# Residue replacements in a minibinder against a bacterial PilT-like protein

The target was a bacterial PilT-like protein.

Target sequence: MKNKAYDLSSYSFSSDEQVLVDTNVWLYLFPAPGNPPHNFAQQYSTAFANLVSAQARPVLDPMVLSEYLNRYIRIEWEGHYRSHYPKFKDFRNSADFSTVASSAETFAKRILSFCQIHSIPANELDLNQALSDFSTGGVDFNDALLVDICKKRNIKLMTNDGDFQDGGIEVLTTNPRLLRACP

Starting binder: MDEKRREYKLNTARWQIKFMKARRKLDPSEESYNEDRQFLIEYIKWAGLDEDDAEELMEEFEE

The predicted pose of the binder on its target:
Amino acid sequence: MKNKAYDLSSYSFSSDEQVLVDTNVWLYLFPAPGNPPHNFAQQYSTAFANLVSAQARPVLDPMVLSEYLNRYIRIEWEGHYRSHYPKFKDFRNSADFSTVASSAETFAKRILSFCQIHSIPANELDLNQALSDFSTGGVDFNDALLVDICKKRNIKLMTNDGDFQDGGIEVLTTNPRLLRACP
Amino acid sequence: MDEKRREYKLNTARWQIKFMKARRKLDPSEESYNEDRQFLIEYIKWAGLDEDDAEELMEEFEE
Repeated sequence: MKNKAYDLSSYSFSSDEQVLVDTNVWLYLFPAPGNPPHNFAQQYSTAFANLVSAQARPVLDPMVLSEYLNRYIRIEWEGHYRSHYPKFKDFRNSADFSTVASSAETFAKRILSFCQIHSIPANELDLNQALSDFSTGGVDFNDALLVDICKKRNIKLMTNDGDFQDGGIEVLTTNPRLLRACP
Repeated sequence: MDEKRREYKLNTARWQIKFMKARRKLDPSEESYNEDRQFLIEYIKWAGLDEDDAEELMEEFEE
């Protein structure tokens, strides 16, 4: 079942509307300092300011927070530490890691301050369907879980990832490919 | 730090200020203000922005 995509550039948030924000969008909004500039950051930053102003509810699942932290650390390693630690594992085990982890914690706490924390018990997730979706190669496993969460909680997903075409959910995006595929 | 990277970090900080101001209209508490201010100070430090940039951002935050 196809998703329904809404053009985020003209989307009007309602008060108390719940929106699950995926990891890539959080990284646009709360980027690691070592992150290279992204063309999409402006569009999603504008949307997030509108979301906050309208008193909509950004939702954070712990899986998304875990991905955010892991990717934050890798971005900082790539941007600032790879010349000293050519292997990521060596950086991860170094004294420099604690400094980067502290900055990631600061930014993650900021995200938490905006969000309603969401968790769905594992026995309510359709893990077999998520595995099947993953094995067909259309989406990553974590993406399949996000679709199931959004479906079961009737929450819209904010994403720039064109892979979110199927699942019978609503997506908020500026990705033209996704908008065309999910009218 | 090169100018493109500096501009990116400044723009990121300015968006954070916009998010703070959007929420402050709805929650004007001193606690929320102090948390916002502390975050901005830590971001500036982490980003490695100089004193002139820091002063400009703090002025924008205070407006």

Nothing here was measured; every structure and outcome is a computed prediction.

## Trial 1: N11Q, W15N, K18M, W46H

On the binder's first helix, N11 grazed target Q42, W15 lay against target Q42, S45 and T46, and K18 had no steady partner. Second-helix W46 rested on target S103.

There was reason to expect stronger binding, and this design became the baseline. Q11 hydrogen-bonded to target Q42, N15 to Q42 and S45, while M18 packed against target S45 and A49. H46 kept its predecessor's contact. Matching amides to a polar patch may have helped, though no replacement was tested alone.

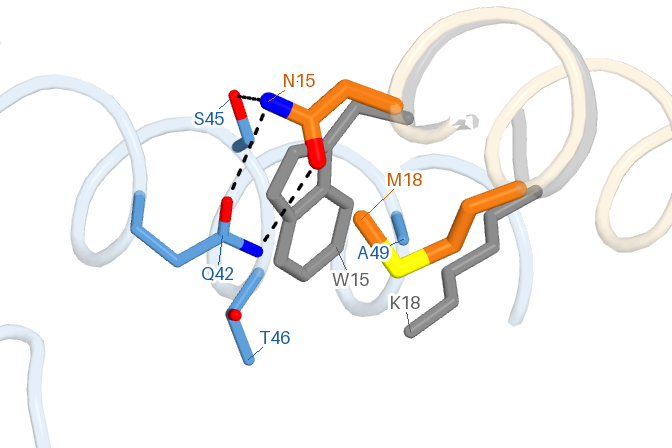
W15N and K18M near target Q42, S45, T46 and A49, with old side chains gray, new ones orange and target residues blue. These views use one predicted model apiece and draw its polar contacts as dashes; some don't hold up in repeat predictions, and the text doesn't count them.

## Trial 2: Y8E, M18Q, F19Y, R23Y

These were all first-helix positions. Y8 lay along the target's proline-rich loop (P31, N35, P36, P37), M18 touched target S45 and A49, and F19 nestled among target L29, F30, S45, F48, A49 and F114. R23 hydrogen-bonded to target S113.

Against the baseline, the set was predicted to leave a far poorer binder. Y19 gained a hydrogen bond to target S45, but E8 hardly reached the loop, Q18 kept only target A49, and Y23 lost the bonds to S113. Those losses probably dominated.

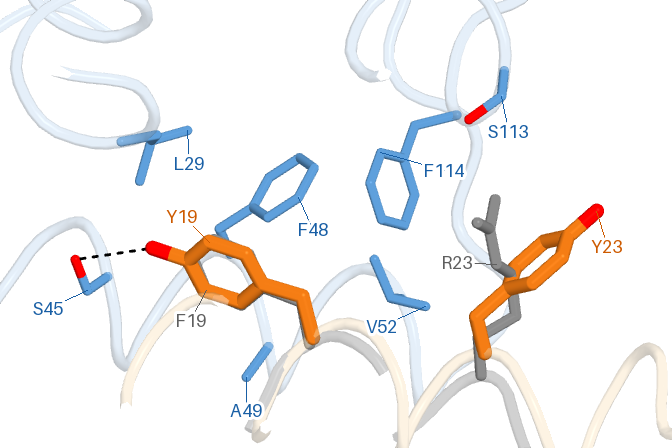
F19Y and R23Y near target S45, F48, V52, S113 and F114.

## Trial 3: Y8L, F19K, F39W

Binder Y8 covered the target loop, F19 filled the hydrophobic pocket around target F48, and second-helix F39 lay against target T106, F107 and R110.

This variant was a much weaker predicted binder than the baseline. It could not be placed reliably, so its contacts were unknown. Burying lysine's charge in a greasy pocket was one plausible cost.

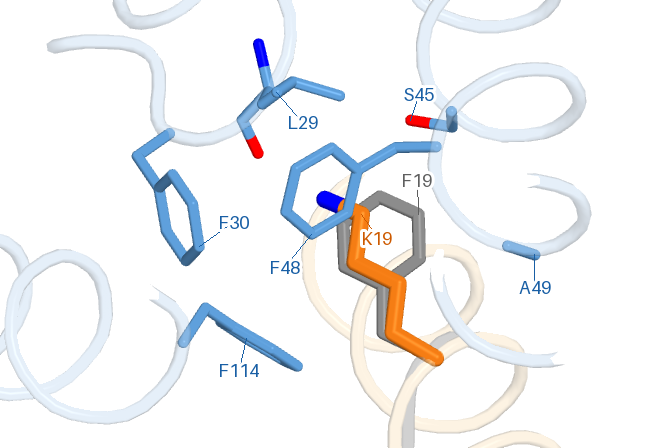
F19K among target L29, F30, F48 and F114.

## Trial 4: N15M, F19L, L26A, A47D

Binder N15 bonded to target Q42 and S45, F19 occupied the pocket, L26 touched target Q55, and A47 brushed target P33.

According to the prediction, the binder became worse at holding the target. M15 offered packing without hydrogen bonds, L19 reached only target F48 and A49, and D47 sat near the like-charged target E76. These costs apparently outweighed a new backbone bond from A26 to target Q55.

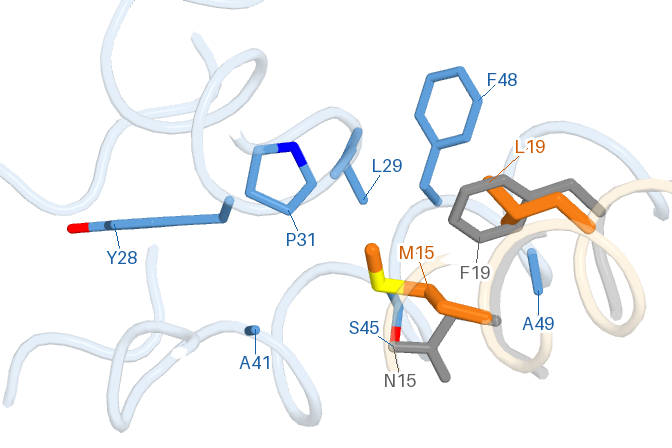
F19L and N15M near target L29, S45, F48 and A49.

## Trial 5: N15D, M20L, L26E, H46S

Binder N15 bridged target Q42 and S45, while M20 skimmed target R110. L26 and H46 rested on target Q55 and S103, respectively.

Binding was expected to be far weaker. D15 bonded only to target S45, perhaps because aspartate lacks asparagine's donor group. E26 and S46 scarcely met their partners, and L20 added little.

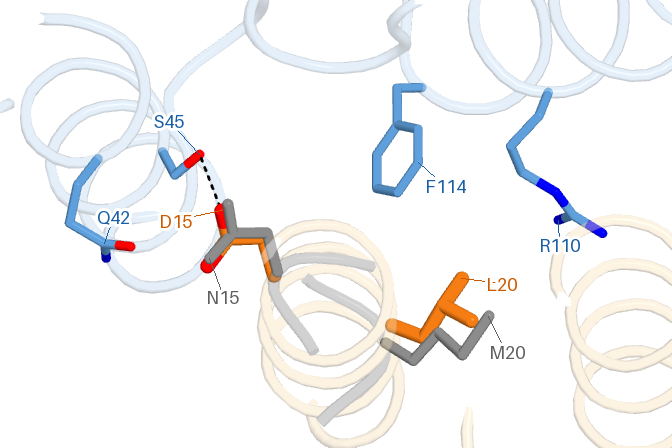
N15D and M20L near target Q42, S45, R110 and F114.

## Trial 6: R5Y, Y8N, M18H, F19M

Binder R5 bonded to the backbone of target G34, with Y8 along the same loop. M18 touched target S45 and A49, beside F19 in the pocket.

The prediction put this binder well below the baseline. Y5 lost the backbone bond, though N8 made one to target N35. H18 kept only target A49 and M19 only F48, and binder N15 lost its hydrogen bonds. Flexible methionine probably filled the pocket less well than a ring.

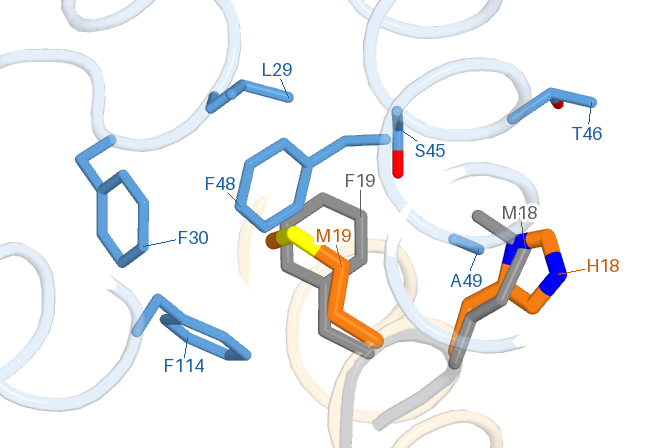
F19M and M18H near target S45, F48, A49 and F114.

## Trial 7: K4F, F19A, D36N, F39Y

Binder K4 touched target P37 and F19 sat in the pocket. On the second helix, D36 formed a salt bridge with target R110, which F39 also contacted.

The variant was a far weaker binder in the model, and no dependable bound arrangement emerged. Alanine would leave the pocket largely empty and asparagine would remove the charge pairing, so either might have contributed.

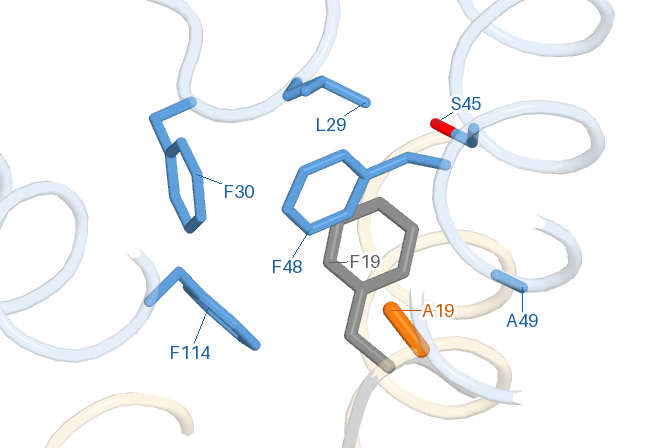
F19A among target L29, F30, F48 and F114.

## Trial 8: K9R, F19P, F39Y

Binder K9 leaned on target P33, F19 filled the pocket, and F39 spanned target T106, F107 and R110.

These replacements made the predicted hold much worse. R9 gained hydrogen bonds to target P33 and H80, but P19 touched only target F48 and A49, and Y39 only R110. Proline may also have distorted the helix, since binder N15 lost its hydrogen bonds.

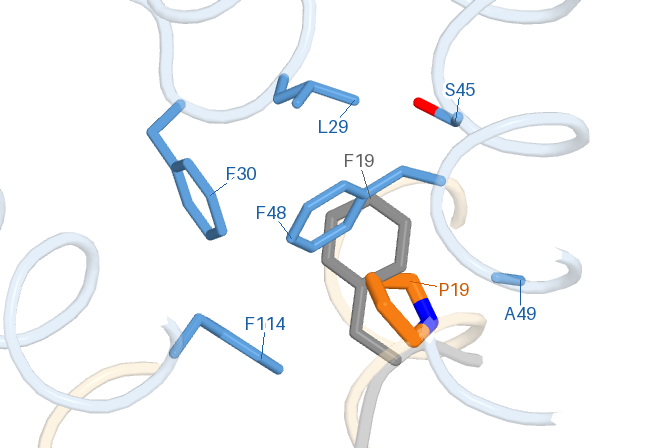
F19P near target F30, F48, A49 and F114.

## Trial 9: Q11S, N15Q, Q16M, F39P

Binder Q11 and N15 bonded to target Q42, N15 also to S45, and Q16 to the backbone of target L29. F39 lay on the target helix bearing F107.

There was reason to expect much weaker binding. S11, Q15 and M16 kept none of those hydrogen bonds, and P39 lost contact with target R110. The dismantled polar network and a proline within a helix were both likely costs.

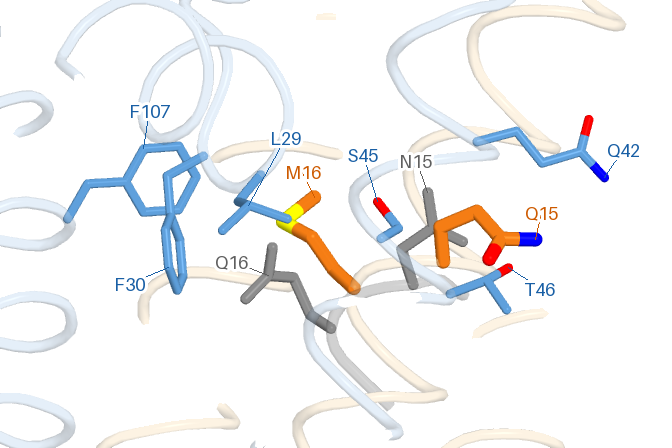
N15Q and Q16M near target L29, Q42, S45 and F107.

## Trial 10: N15G, D36Y, E42D

Binder N15 bonded to target Q42 and S45, D36 paired with target R110, and E42 grazed target T106.

Relative to the baseline, predicted binding fell sharply. G15 had no side chain to bond with, Y36 merely lay against target R110, and D42 stayed marginal. Losing both polar attachments probably explained the fall.

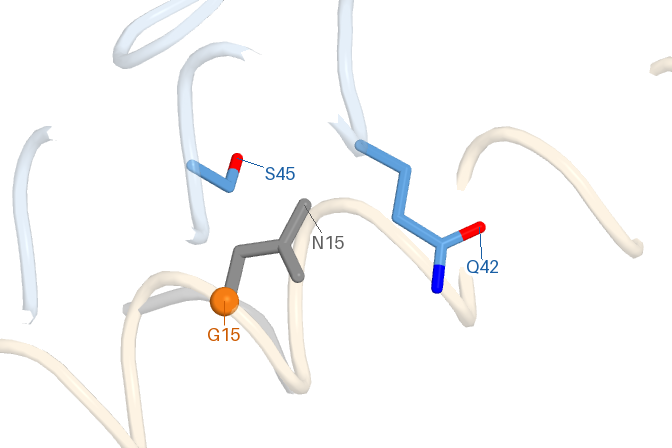
N15G beside target Q42 and S45.

## Trial 11: Q11Y, N15Q, M18L, F19L

Binder Q11, N15 and M18 lined the target helix running from Q42 to A49, with F19 in the adjoining pocket.

This variant was modelled as a far weaker binder. Y11 bonded to the backbone of target Q42, and L18 preserved methionine's contacts. However, Q15 bonded only to target S45, and L19 missed target L29, F30 and S45, suggesting a looser central fit.

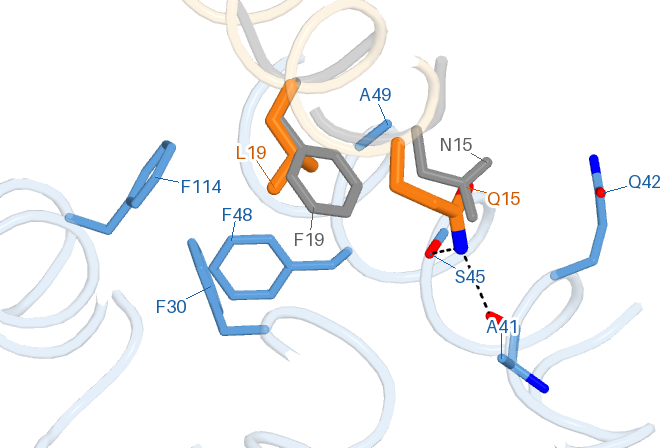
F19L and N15Q near target Q42, S45, F48 and F114.

## Trial 12: Y8K, K9R, E35K, E42G

Binder Y8 and K9 lay on the target loop, while second-helix E35 and E42 only brushed target R110 and T106, respectively.

According to the prediction, the binder held the target about as well as before, and the baseline was kept. K8 touched target P36 and bonded to the backbone of P37, perhaps offsetting the lost ring. R9, K35 and G42 made little or no contact.

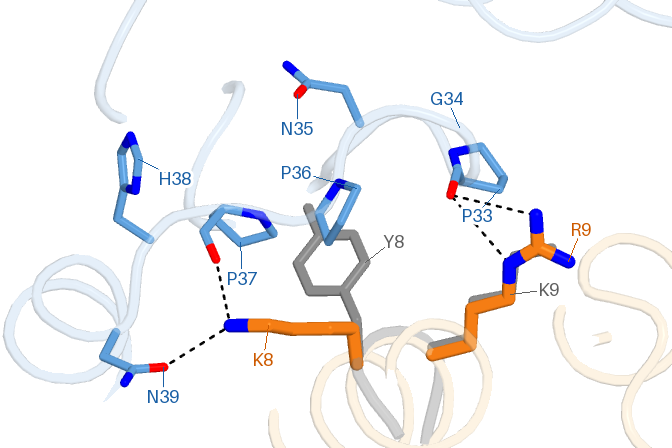
Y8K and K9R beside target P33, N35, P36 and P37.

## Trial 13: Q16E, M18L, F39K

Binder Q16 bonded to the backbone of target L29, M18 touched target S45 and A49, and F39 covered target T106, F107 and R110.

Weaker binding was expected. The binder shifted, with E16 trading its backbone bond for a salt bridge to target R110. L18 kept the same partners, but K39 had no steady ones. The new charge pair apparently could not replace the lost bond and aromatic packing.

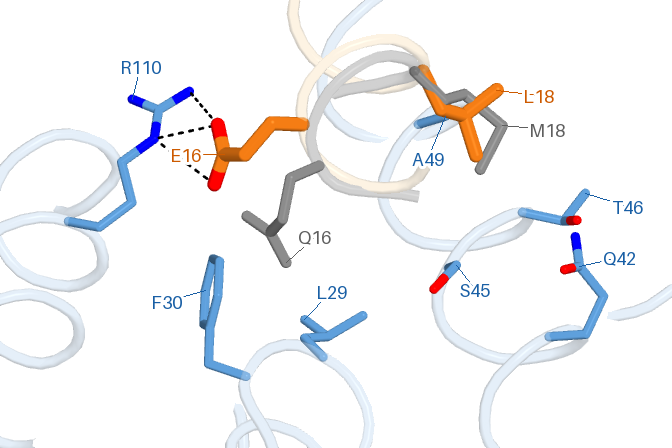
M18L and Q16E near target L29, S45, A49 and R110.

## Trial 14: Y8F, F19Y, E56K

Binder Y8 lay along the loop and F19 in the pocket, while third-helix E56 had no steady target contact.

Against the baseline, the set was predicted to give a better binder, and it became the new baseline. F8 touched target P31, P33, N35 and P37. Y19 kept the pocket contacts except target L29 and hydrogen-bonded to S45, while binder Q11 lost its bond to target Q42. K56 remained without a partner. A ring that also bonded may have helped, and F19Y now looked an unlikely cause of the drop in trial 2.

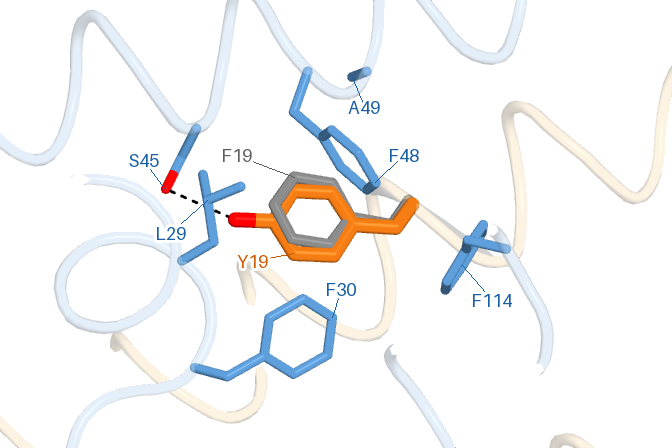
F19Y among target F30, S45, F48, A49 and F114.

## Trial 15: D2T, M18R, Y19F, R23K

Binder D2, near the chain's start, had no steady partner. M18 touched target S45 and A49, Y19 bonded to target S45, and R23 bonded to target S113 and lay against F114.

This variant was a weaker predicted binder than the baseline. T2 stayed free and R18 bonded to target T46, but F19 gave up the bond to S45. K23 lost target S113 and F114 while remaining near the positive R110, suggesting that arginine offered more than charge.

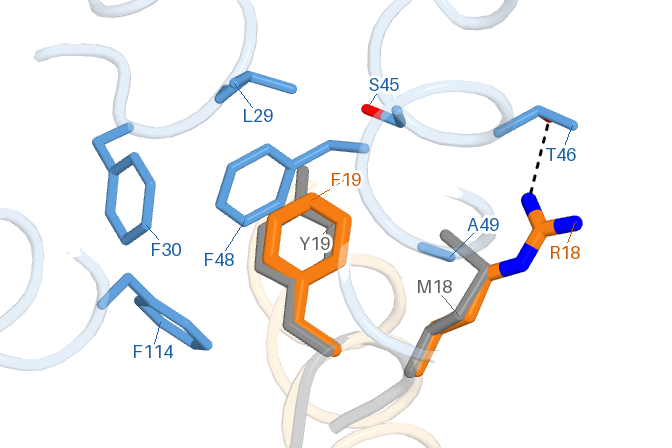
Y19F and M18R near target S45, T46, F48 and A49.

## Trial 16: Q11N, N15Q, A22G

Binder Q11 now only grazed target Q42, N15 bonded to target Q42 and S45, and first-helix A22 fitted against target A49 and V52.

The prediction made the binder far worse at holding the target. N11 remained marginal, and Q15 swapped target Q42 for the backbone of Y28. G22 lost most of alanine's packing and may have loosened the helix, as binder R23 lost its bond to the side chain of target S113.

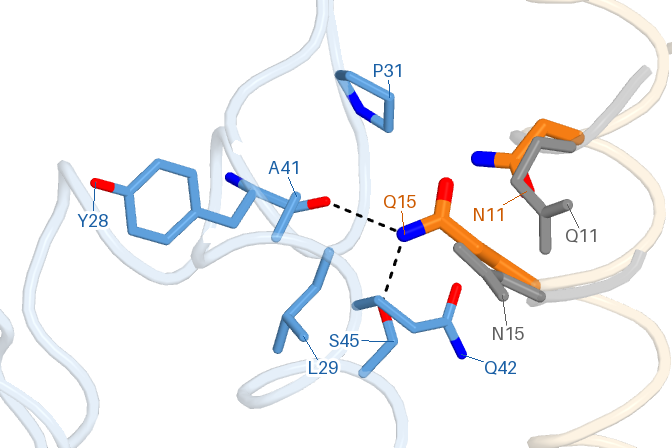
N15Q and Q11N near target Y28, Q42 and S45.

## The resulting design

The best design came from trial 14 and carried Y8F, N11Q, W15N, K18M, F19Y, W46H and E56K. It was predicted to bind far better than the start, through a confidently modelled interface.

Final binder: MDEKRREFKLQTARNQIMYMKARRKLDPSEESYNEDRQFLIEYIKHAGLDEDDAEKLMEEFEE

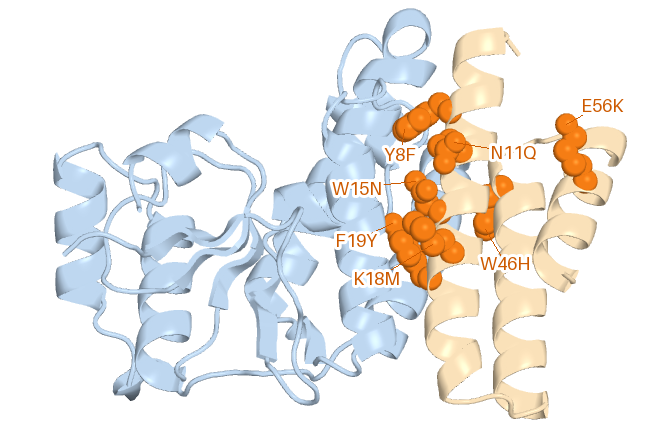
The final complex, with the target pale blue, the binder pale orange and side chains that differ from the start as orange spheres.

## What the target wanted

Although replacements were always tested in groups, the predictions favored an aromatic ring at binder position 19, with tyrosine also bonding to target S45. They favored asparagine at 15 for target Q42 and S45, glutamine at 16 for the L29 backbone, and arginine at 23 for S113. Methionine at 18 and alanine at 22 supplied nonpolar packing around target A49.

On the second helix, the predictions favored keeping D36 and F39 against target R110 and its neighbors, with H46 near target S103 and T106. Phenylalanine at binder position 8 suited the proline-rich loop, though lysine appeared tolerable. Designs fared worse with a nonaromatic residue at 19, proline or glycine at helical contact positions, or new polar contacts gained at the expense of central packing.